Side-chain replacements in a nanobody designed against RelE

The target was the addiction module toxin RelE from Candidatus Woesebacteria.

Target sequence: MEVVVTPQAKKQIKKLSKVTQILIVEKLKKLELGILVNFQKLSGYKGAFRVRVGNYRIVYRLLKGKAYVVLVGHRKEIYLLLRKLLG

Starting nanobody, numbered sequentially rather than by an antibody scheme: QVQLQESGGGLVQAGGSLRLSCAASGSVSSINRMGWYRQAPGKQRELVAVIYKTLTYYADSVKGRFTISRDNAKNTVYLQMDSLRPEDTAVYYCNAMRWYPDRREYWGQGTQVTVSS

All structures and binding outcomes described here were predicted by computation, and none was measured.

1. V50L/Y52V, in CDR2, was level with the starting template by the score and was not retained. L50 kept valine's contact with target L33 but lost I35, while V52 exchanged target M1 and E32 for L33. Two hydrogen bonds and framework L47's contact with target I35 also disappeared, and binder L55 reached target K29. These rearrangements may have offset one another.

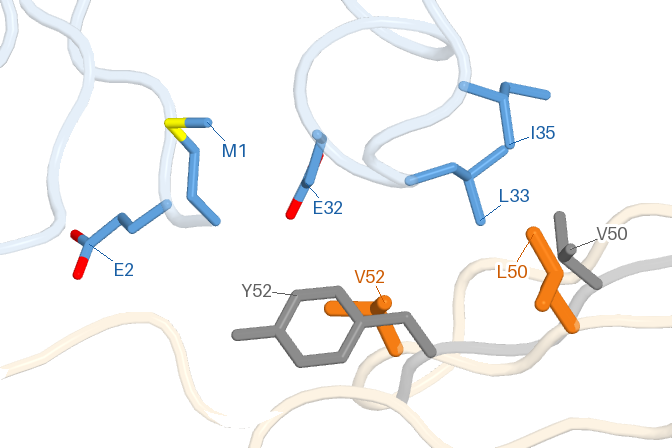
V50L/Y52V near target M1, E32, L33 and I35, with old side chains in gray, new ones in orange and target residues in blue. The close-ups each come from a single predicted structure, whose polar contacts are dashed; the discussion ignores those that don't recur across predictions.

2. Y100T, in CDR3, underperformed in silico. The tyrosine had rested against target K64 and G65, whereas threonine only grazed target M1. Neighbouring W99 gained hydrogen bonds to the target backbone at L31 and E32, but these apparently did not compensate for the lost ring.

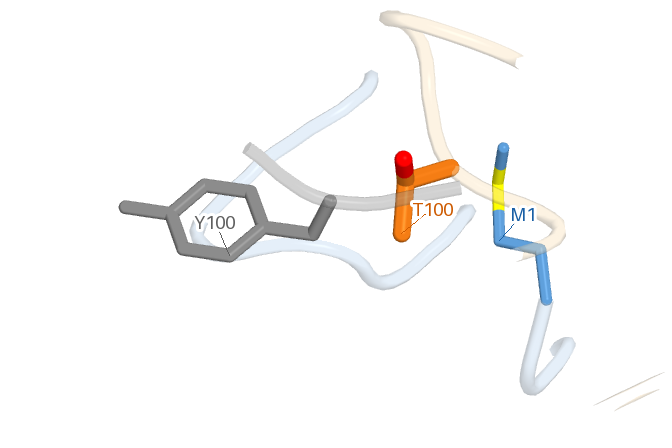
Y100T near target M1, with the old binder overlaid on the new pose.

3. Y57K, in CDR2, was strongly disfavored by the calculation. The tyrosine had lain against target K30 and I35, and the mutant could not be placed reliably. Lysine probably covered the isoleucine poorly and brought a like charge close to K30.

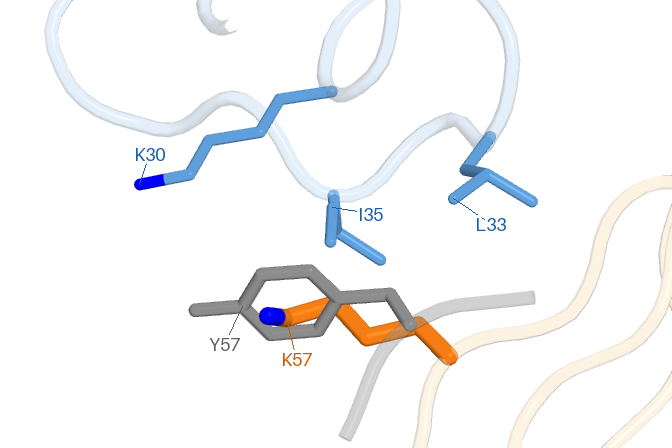
Y57K with target K30, L33 and I35.

4. R33M, in CDR1, was predicted to weaken binding greatly. The arginine had touched target L33 and hydrogen-bonded to the backbone of L33 and G34. No dependable pose emerged with methionine, whose side chain cannot donate such bonds, suggesting that they helped anchor the nanobody.

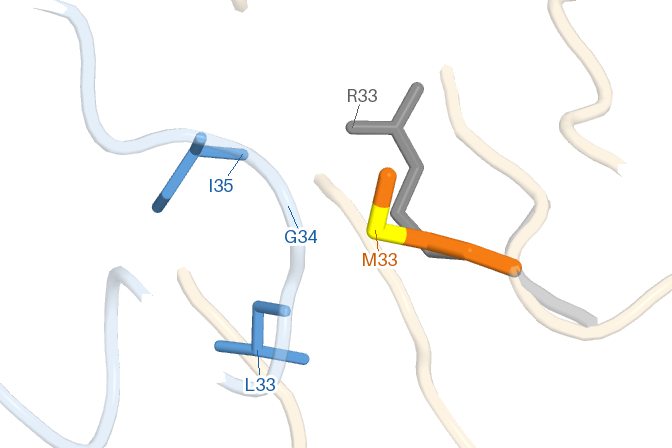
R33M overlaid on the earlier pose, beside target L33, G34 and I35.

5. I51F/Y57W, in CDR2, was far inferior by the score. I51 had only skimmed target L33, while Y57 had covered target K30 and I35. The mutant's position was uncertain, and although both replacements added bulk, neither could be blamed individually.

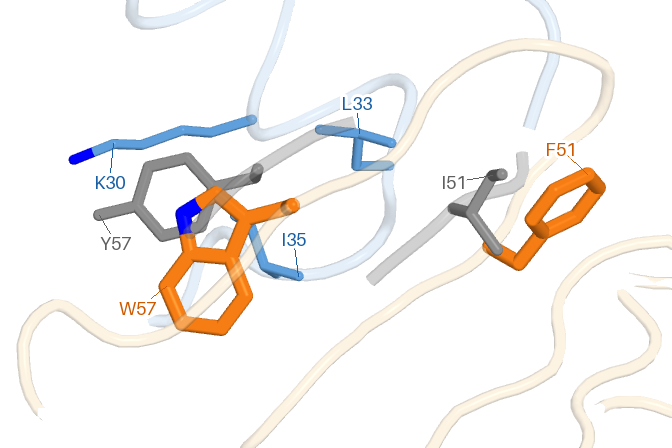
I51F/Y57W with target K30, L33 and I35.

6. The calculation disfavored Y100E. Glutamate made only marginal contact with target K64 and G65, where tyrosine had been seated, and formed no salt bridge with the lysine. Together with the threonine mutant, this suggested that a broad side chain mattered more here than an opposite charge.

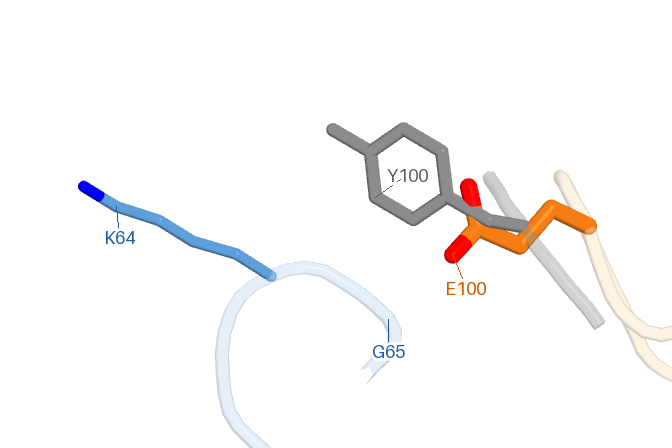
Y100E with target K64 and G65.

7. R33L/V50E underperformed severely in silico. The mutant, which had no trustworthy pose, lacked the arginine that bonded to the target backbone and carried a charge where valine had met target L33 and I35. Either replacement could have been sufficient.

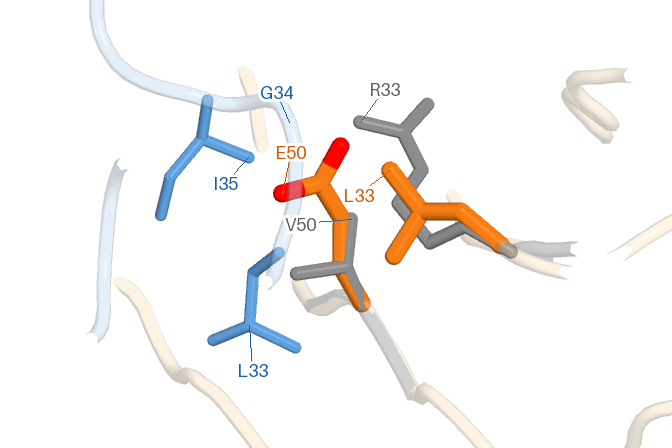
R33L/V50E overlaid on the earlier pose, beside target L33, G34 and I35.

8. N32D, in CDR1, was superior by the score, and this mutant became the template. Neither asparagine nor aspartate touched the target consistently, so the contacts did not explain the gain. An effect on loop conformation or longer-range electrostatics was possible.

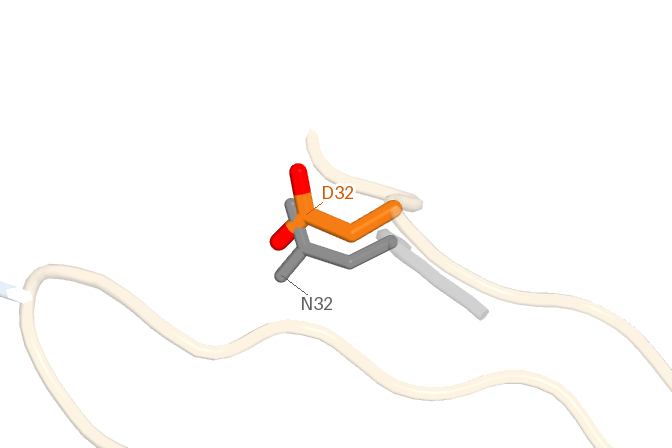
N32D, with no target residue near enough to be drawn.

9. Y52R/M97L was predicted to strengthen binding and became the template, which now carried N32D/Y52R/M97L. R52 preserved tyrosine's contacts with target M1 and E32 and added a salt bridge to E32. In CDR3, L97 settled against target G34, which methionine had scarcely reached. Binder D32 also gained a hydrogen bond to the backbone of target M1. Pairing arginine with the glutamate was a plausible benefit, but the two replacements were not separated.

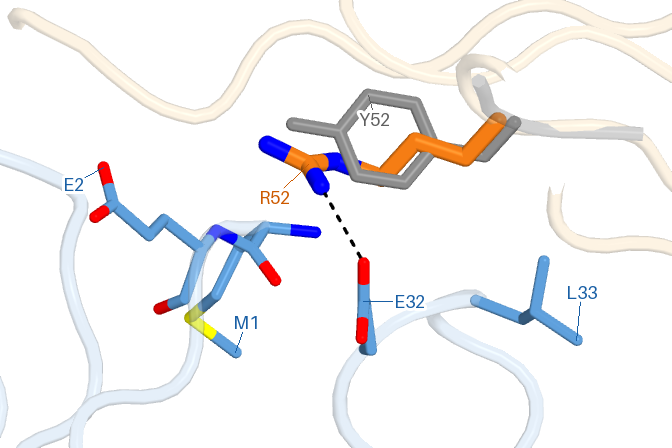
Y52R with target M1, E2, E32 and L33.

10. V50D was heavily disfavored by the calculation and gave no reliable complex. Valine had sat against the hydrophobic side chains of target L33 and I35. An aspartate there would probably have had to shed water without finding a polar partner.

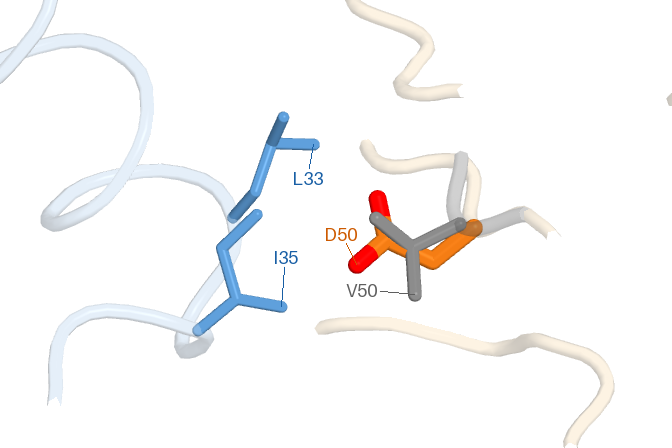
V50D overlaid on the earlier pose, beside target L33 and I35.

11. L97K left predicted binding essentially unchanged, and the template kept leucine. A nonpolar contact with target G34 gave way to a hydrogen bond with its backbone. Glycine leaves the main chain accessible, which may have allowed either kind of interaction to serve.

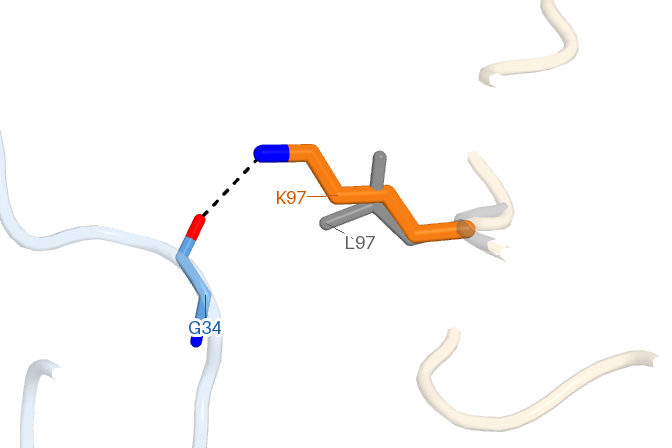
L97K with target G34.

12. Y57W/Y100R was inferior to the template by the score. W57 retained target I35 but contacted L33 in place of K30. R100 still lay against target K64 and G65, although it set a positive charge beside the lysine. Either the shifted ring or charge repulsion might have accounted for the decline.

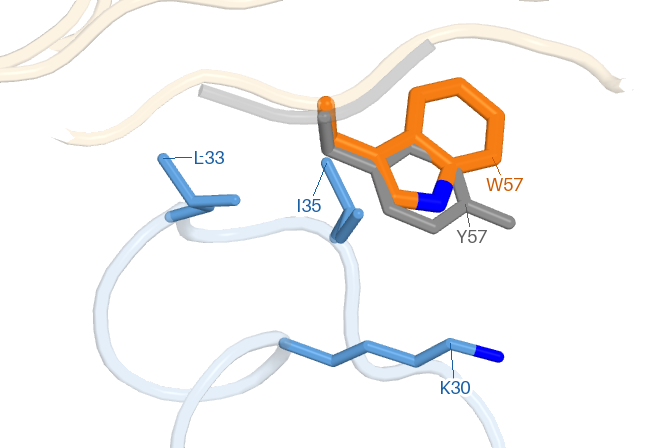
Y57W with target K30, L33 and I35.

13. R52Y/R103E was predicted to weaken binding. The restored tyrosine still touched target M1 and E32 but could not form the salt bridge, and D32 lost its hydrogen bond to target M1. Binder R33 traded its nonpolar contact with target L33 for a bond to G34. Position 103, in CDR3, made no persistent contact with either side chain. This pointed to a role for R52, though the charge reversal at 103 may also have contributed.

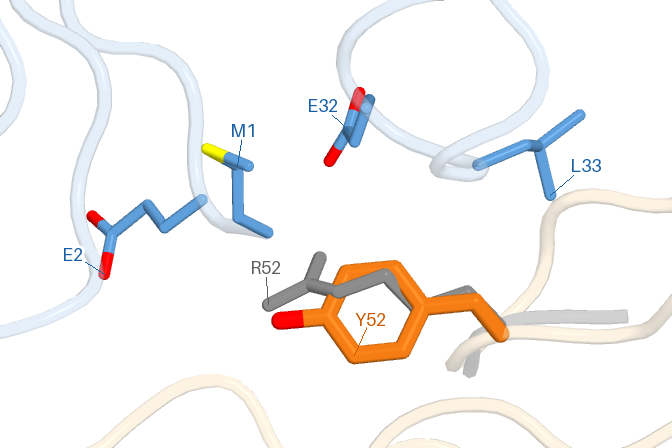
R52Y with target M1, E2, E32 and L33.

14. R33K/L55D fell far below the template by the score, and its placement was unresolved. R33 had bonded to the backbone of target L33, and L55, in CDR2, had nestled against target K29, E32 and L33. Lysine kept the charge but lacked arginine's flat hydrogen-bonding group, while aspartate removed nonpolar surface and risked repelling E32. Both may have been costly.

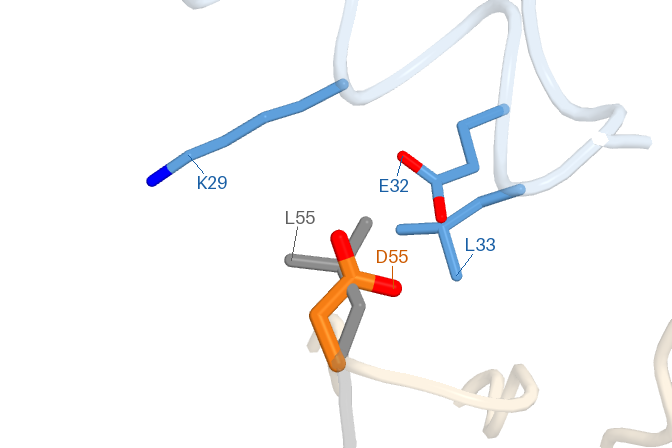
L55D overlaid on the earlier pose, beside target K29, E32 and L33.

15. D32Y/L55H underperformed by a wide margin in silico. Y32 extended aspartate's backbone bonding from target M1 to E2 and E32 as well. However, H55 lost target K29 and only brushed E32 and L33, and binder R52 and R33 lost their nonpolar contacts. The added hydrogen bonds seemingly could not offset the looser fit, although neither replacement was tested alone.

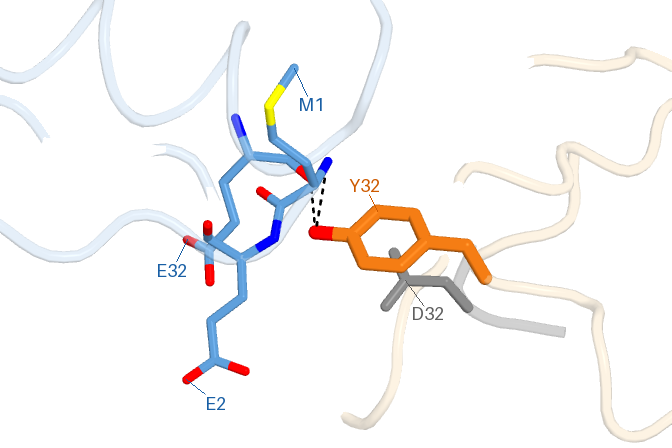
D32Y with target M1, E2 and E32.

16. R33M/Y57W was predicted to weaken binding sharply, and no credible pose was obtained. It replaced both the arginine bonded to target L33 and the tyrosine covering target K30 and I35. R33M alone had been similarly damaging on the starting template, so the result revealed little about tryptophan.

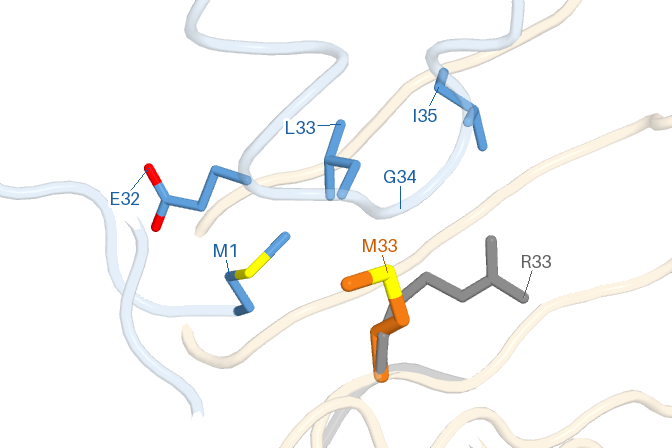
R33M overlaid on the earlier pose, beside target M1, E32, L33, G34 and I35.

17. The calculation strongly disfavored L55F. Leucine had fitted against target K29, E32 and L33, but the mutant could not be positioned with confidence. Since phenylalanine is also hydrophobic, its larger, rigid ring was the likelier obstacle.

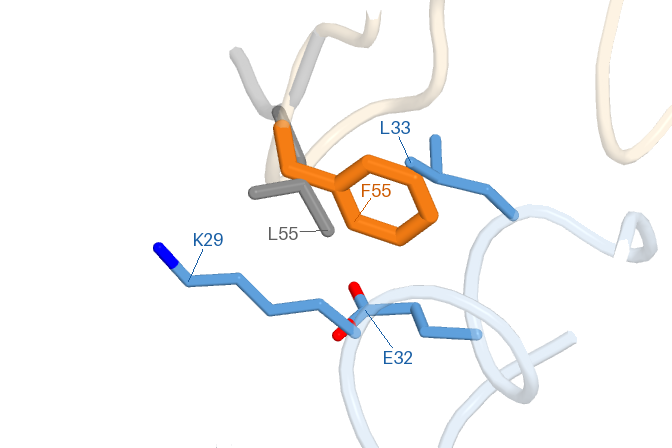
L55F overlaid on the earlier pose, beside target K29, E32 and L33.

18. V50M was far inferior by the score. Methionine touched target L33 and I35 just as valine had, so the contacts alone did not account for the loss. Its longer chain may have fitted poorly; leucine had been tolerated here, but only alongside a smaller residue at 52.

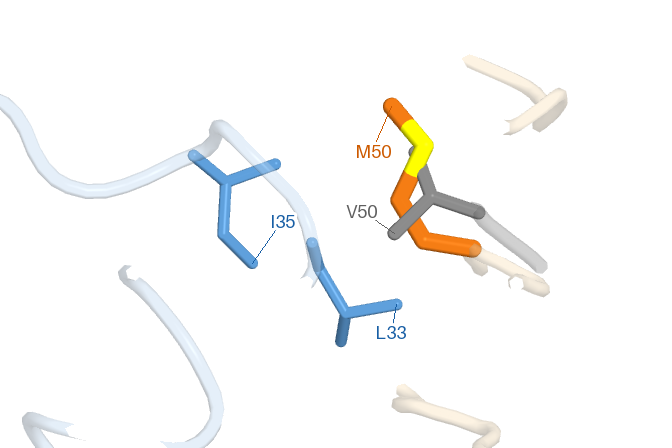
V50M with target L33 and I35.

The best design overall was N32D/Y52R/M97L. It was far superior to the starting nanobody by the score, and its interface was predicted with moderate confidence.

Final sequence: QVQLQESGGGLVQAGGSLRLSCAASGSVSSIDRMGWYRQAPGKQRELVAVIRKTLTYYADSVKGRFTISRDNAKNTVYLQMDSLRPEDTAVYYCNALRWYPDRREYWGQGTQVTVSS

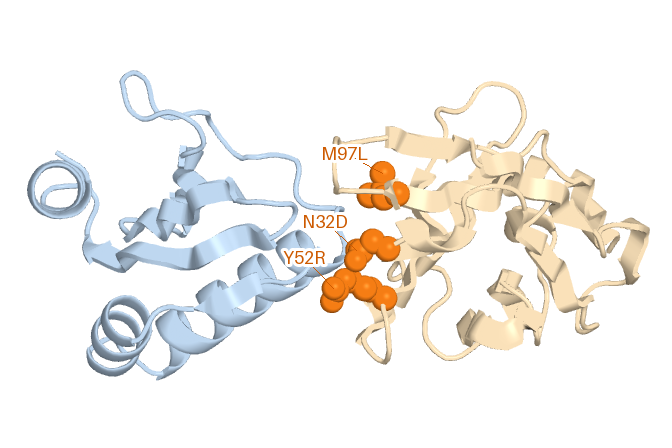
The final complex, with the target in pale blue, the binder in pale orange and side chains differing from the start as orange spheres.

The predictions favored a binder that covered target L33 and I35 with closely fitting nonpolar side chains: valine at 50, leucine at 55 and tyrosine at 57, supported by framework L47. They also favored arginine at 33, bonding to the backbone of target L33, and tyrosine at 100, against target K64 and G65. Aspartate at 32 was beneficial, and arginine at 52 probably helped by pairing with target E32. Leucine and lysine served about equally at 97, beside target G34, while W99 lay against target M1 and G34 and was never varied.

The changes to avoid, by the same calculations, were loss of R33, an acidic residue or methionine at 50, phenylalanine at 55, lysine at 57, and threonine or glutamate at 100. Polar residues at 55 and tryptophan at 57 also appeared unfavorable, although they were tested only in combination. Overall, the modelled site preferred a snug hydrophobic centre, with charged residues placed where they had a polar partner.